Q: The target is a bacterial group II intron maturase-specific domain-containing protein: MKDPGSSFDFLGFTFRFDRSLYGAGRYLNIVPSAKSLKRARERIHALTIRRIQKPVEEVIDHVNRFLIGWGNYFSFGYPKVSFKTLDWYVQTRFSRFMRTRSHRHCRHLAGASLYRALMSKGLVYLHKRAVNSL

The starting nanobody, numbered sequentially rather than by an antibody scheme, is: QVQLQESGGGSVQAGGSLTLSCAASGYTSSILIMGWFRQAPGKENEGVAAISRSGGSTTYADSVKGRFTISRDNAKDTVYLRMNSLKPEDTAIYYCASKVRNTYTGTTYAYWGQGTQVTVSS

How does it sit?

A: Every structure and outcome here is computed, not measured. In the binder's CDR3 loop, Y104 lies against target I30, F76 and Y78, T105 against G77 and Y78, and Y111 against N72. From the framework, Q39 hydrogen-bonds to the backbone of target L123, E44 forms a salt bridge with target K128, and W112 rests on target R129.

Q: Does T108→L in CDR3 sacrifice binding strength?

A: Yes, predicted strength falls. The threonine only grazes target V131 and N132, and with leucine the binder finds no reliable placement. Those faint contacts don't explain the loss.

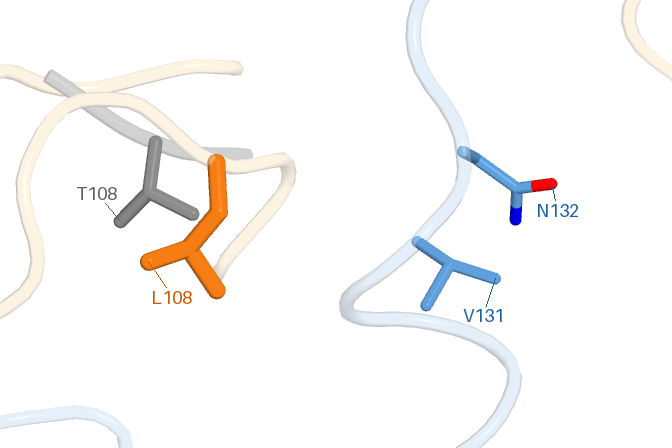
T108→L near target V131 and N132, with the old side chain gray, the new one orange and target residues blue. The close-ups each come from a single predicted structure, whose polar contacts are dashed; some don't hold up in repeat predictions, and the text doesn't count them.

Q: Quick check on A110→Q: gain, loss, or wash?

A: A predicted gain, making this the best design so far. This CDR3 position keeps its backbone hydrogen bond to target S75, and the longer glutamine also leans against that serine. Elsewhere, binder Q39 gains a hydrogen bond to the backbone of target M119, and binder T107 meets target P79 and A130, suggesting a snugger overall fit.

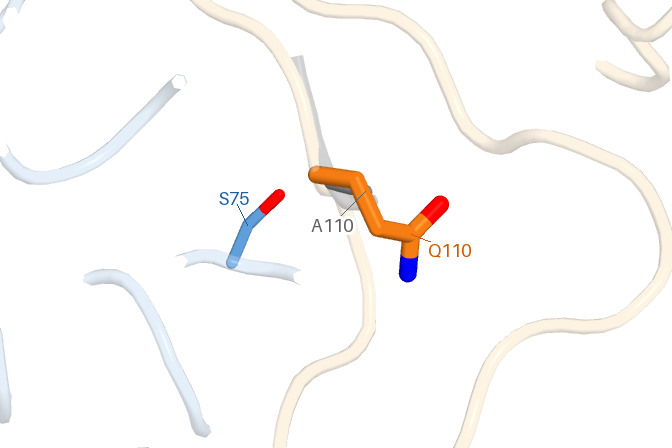
A110→Q beside target S75.

Q: With Q110 kept, what would you expect Y109→F to do to binding?

A: Probably weaken it greatly. This CDR3 tyrosine merely brushes target L134, yet removing its hydroxyl leaves no dependable pose. The hydroxyl may help shape the loop, though the contacts don't show that.

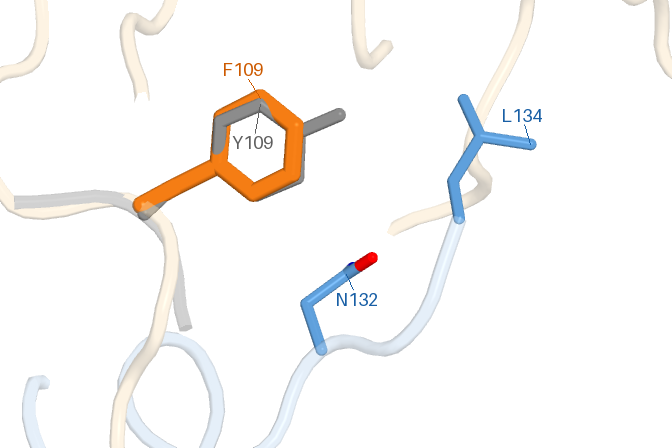
Y109→F laid onto the earlier pose, with target N132 and L134.

Q: How does Y111→D change affinity for the target?

A: It is predicted to lower it sharply. The tyrosine lies against N72 on a target helix, while the aspartate design has no convincing placement. A short, charged side chain is probably a poor substitute for the ring's broad surface.

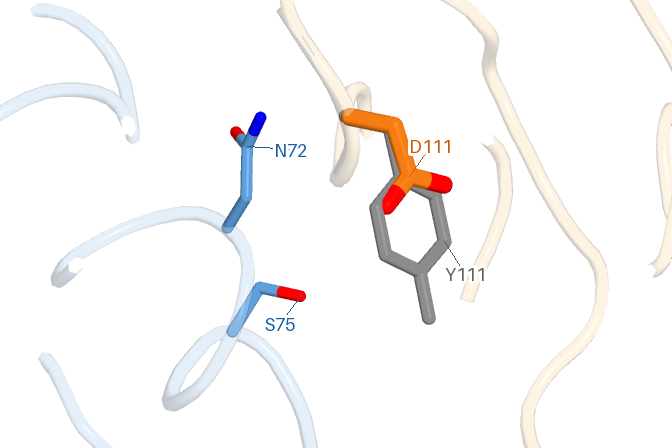
Y111→D laid onto the earlier pose, with target N72 and S75.

Q: If we swap in T105→Q, does the binder hold on any differently?

A: Not really; the predicted hold is about the same, so threonine stays. In the best design so far, T105 no longer has a consistent target contact, and glutamine only skims target G77 and Y78. Neither seems to contribute much.

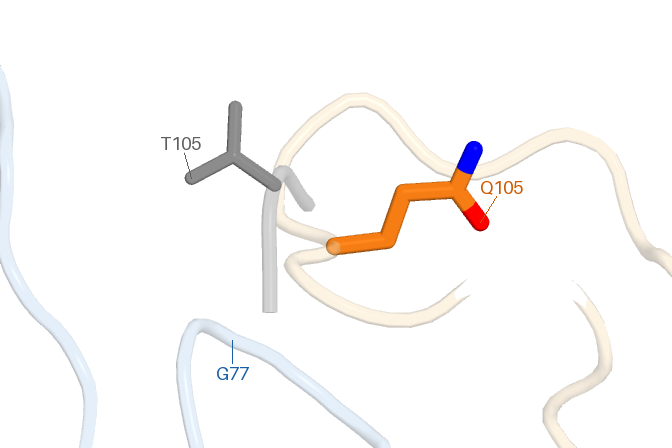
T105→Q near target G77, with the old binder laid onto the new pose.

Q: Does T108→D cost binding strength?

A: Yes, a great deal in the prediction. T108 now hydrogen-bonds to the backbone of target N132 and touches S133, whereas aspartate yields no trustworthy pose. Since greasy leucine also loses, the site may prefer something small, polar and uncharged.

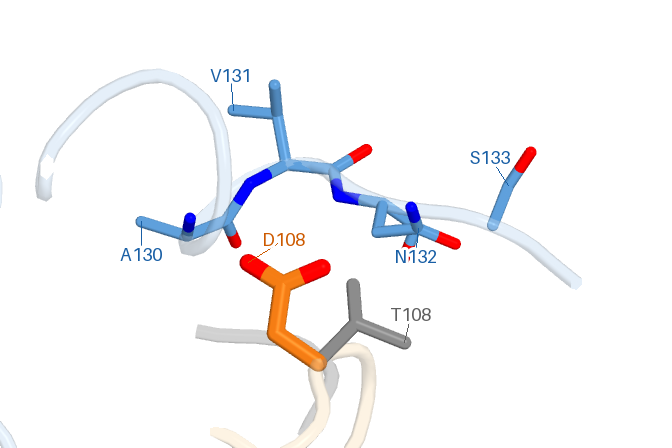
T108→D laid onto the earlier pose, with target A130, V131, N132 and S133.

Q: And Y104→R: gain, loss, or wash?

A: A predicted wash, so tyrosine stays. Its ring covers target F76, G77 and Y78. Arginine instead reaches L28 on a target strand and makes a backbone-to-backbone hydrogen bond with target G77. The new contacts seem to offset those lost.

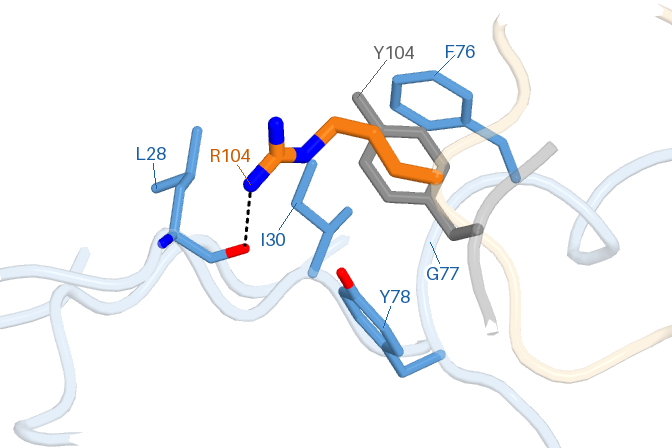
Y104→R among target L28, I30, F76, G77 and Y78.

Q: What should G106→W do to binding, if anything?

A: The expectation is much weaker binding. This CDR3 glycine lightly touches target G77, Y78, K80 and A130, and with tryptophan no clear pose emerges. Its double ring may be too bulky for the space.

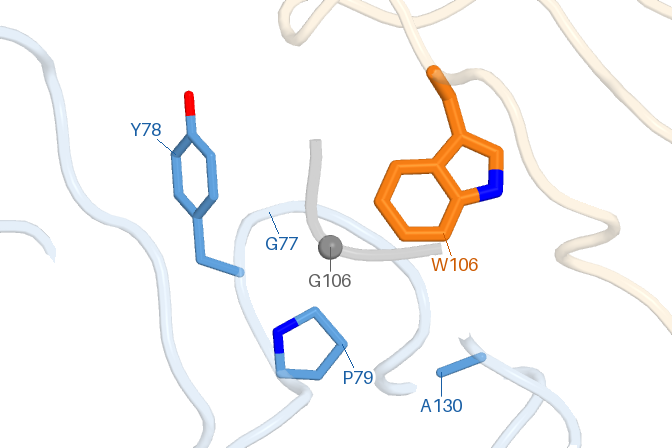
G106→W laid onto the earlier pose, with target G77, Y78, P79 and A130.

Q: How does G106→H change affinity?

A: It raises predicted affinity, and H106 joins Q110 in the best design so far. Where glycine makes only glancing contact, histidine lies against target Y78, hydrogen-bonds to it, and pairs its backbone with that of target G77. A polar ring smaller than tryptophan's appears to suit this target loop.

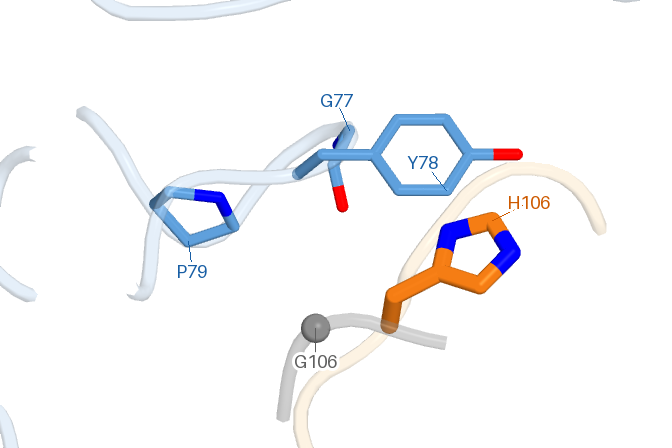
G106→H beside target G77, Y78 and P79.

Q: If we add Y111→E to that design, does the hold change?

A: Yes, the modelled hold loosens. Glutamate scarcely reaches target N72, where tyrosine rests, and binder Q39 loses its hydrogen bond to the backbone of target M119. Both acidic swaps suggest that the ring's packing matters, or that negative charge is unwelcome here.

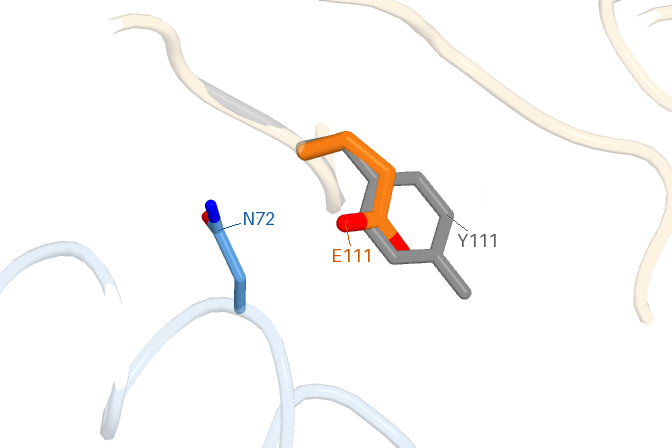
Y111→E beside target N72.

Q: Does T107→L sacrifice binding strength?

A: No, predicted strength improves, and leucine is carried forward. This CDR3 threonine touches target P79 and A130; leucine keeps both and adds S75, K80 and F83. Filling that largely nonpolar patch apparently outweighs losing the hydrogen bond from binder H106 to target Y78.

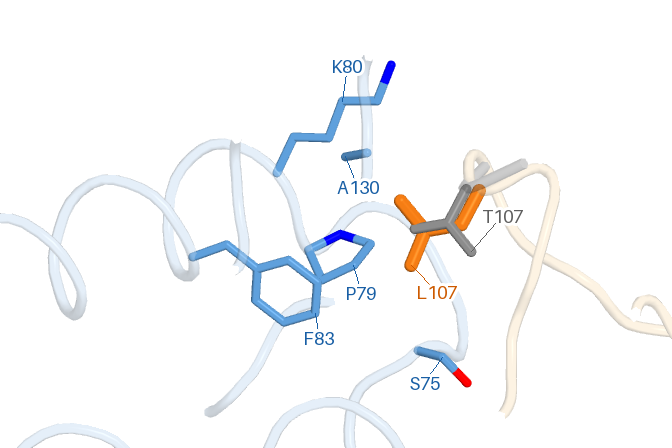
T107→L among target S75, P79, K80, F83 and A130.

Q: Is Y109→T a gain, a loss, or a wash?

A: A large predicted loss. Tyrosine's faint contact with target L134 gives way to no settled pose at all. As with phenylalanine, so little contact cannot explain the drop, and a role in supporting CDR3 remains a guess.

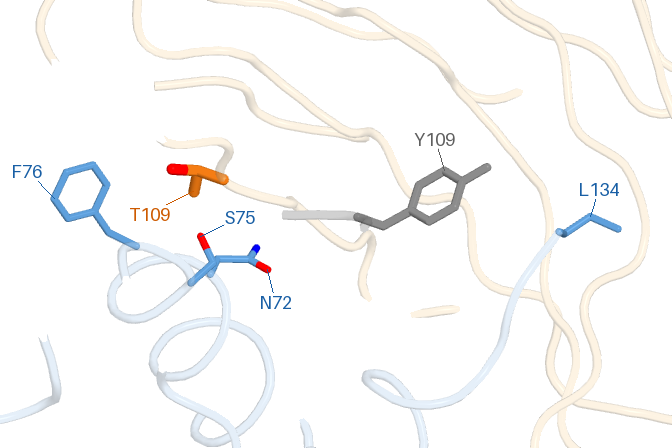
Y109→T laid onto the earlier pose, with target N72, S75, F76 and L134.

Q: What would you expect from L107→F?

A: Far weaker predicted binding. Phenylalanine retains target P79, F83 and A130 but gives up S75 and K80. A flat, rigid ring may follow this surface less well than branched leucine, so being hydrophobic seems insufficient.

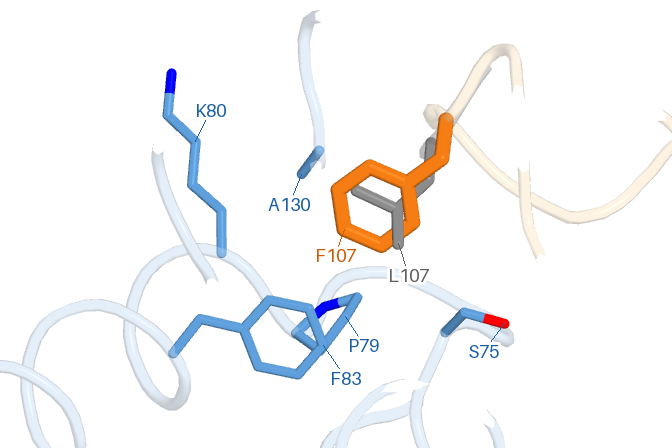
L107→F among target S75, P79, K80, F83 and A130.

Q: How does L107→I change affinity?

A: Computed affinity is about unchanged, so leucine stays. Isoleucine keeps target S75, P79, K80 and A130 but misses F83, while binder T108 gains contact with target S133. Across the swaps at 107, reaching target S75 and K80 appears to matter more than reaching F83.

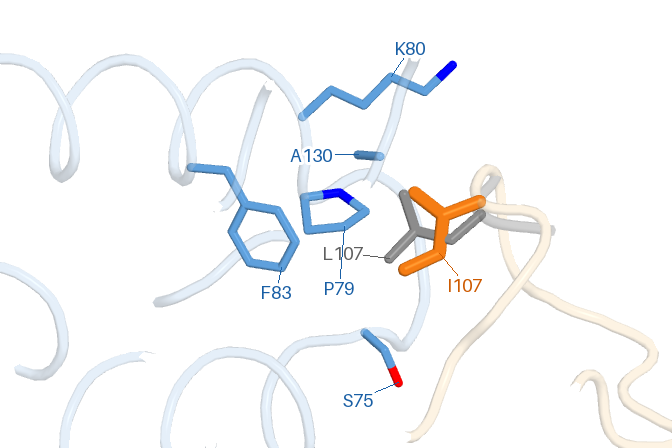
L107→I among target S75, P79, K80, F83 and A130.

Q: With Y109→W, does the binder hold on any differently?

A: Yes, it is predicted to hold less well. Tryptophan presses on target L134, which tyrosine only brushes, and hydrogen-bonds to the backbone of target N132. Binder F37 and N102 gain contact with target L134 and F76 respectively, and binder H106 regains its bond to target Y78. However, binder E44 loses its packing against target K128, as does binder T59 against target L134. Those framework losses may outweigh the gains, but the contacts don't settle it.

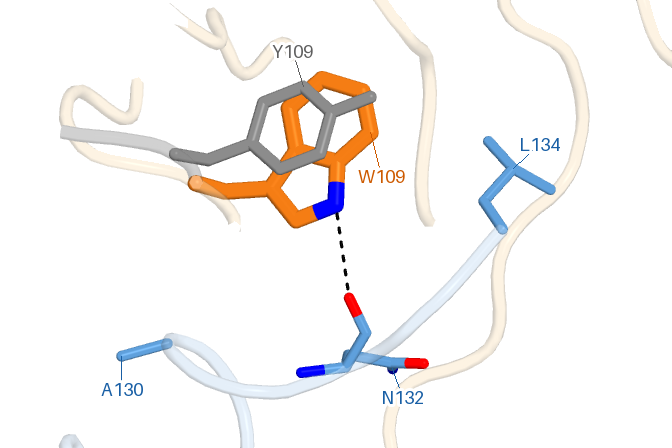
Y109→W near target A130, N132 and L134.

Q: Which design comes out best overall?

A: A110→Q/G106→H/T107→L, predicted to bind far better than the start: QVQLQESGGGSVQAGGSLTLSCAASGYTSSILIMGWFRQAPGKENEGVAAISRSGGSTTYADSVKGRFTISRDNAKDTVYLRMNSLKPEDTAIYYCASKVRNTYTHLTYQYWGQGTQVTVSS

Its interface is modelled with moderate confidence.

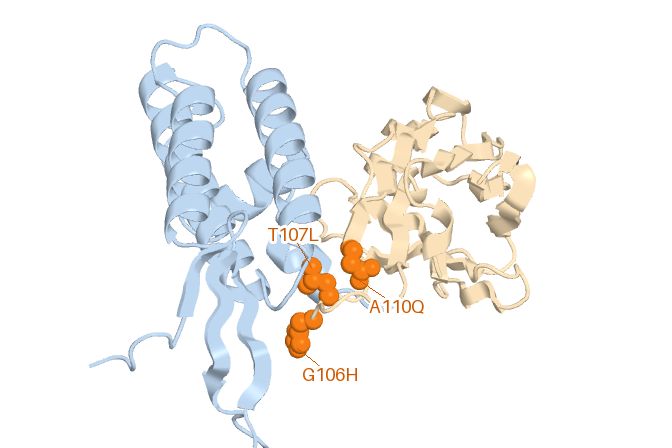
The whole final complex, with the target pale blue, the binder pale orange and side chains that differ from the start as orange spheres.

Q: What does this target want from a binder?

A: The predictions favor a CDR3 fitted closely to the target stretch from S75 to K80. On the binder, that means a modest polar ring, histidine, at 106, a branched aliphatic leucine or isoleucine at 107, and glutamine at 110. They also favor keeping Y111 against target N72, while framework Q39, E44 and W112 supply further contacts around target M119, K128 and R129. Binder position 104 accepts tyrosine or arginine, and 105 threonine or glutamine.

They disfavor tryptophan at 106, phenylalanine at 107, leucine or aspartate at 108, and acids at 111. Binder Y109 is best left alone: it hardly meets the target, yet phenylalanine, threonine and tryptophan all lower predicted binding.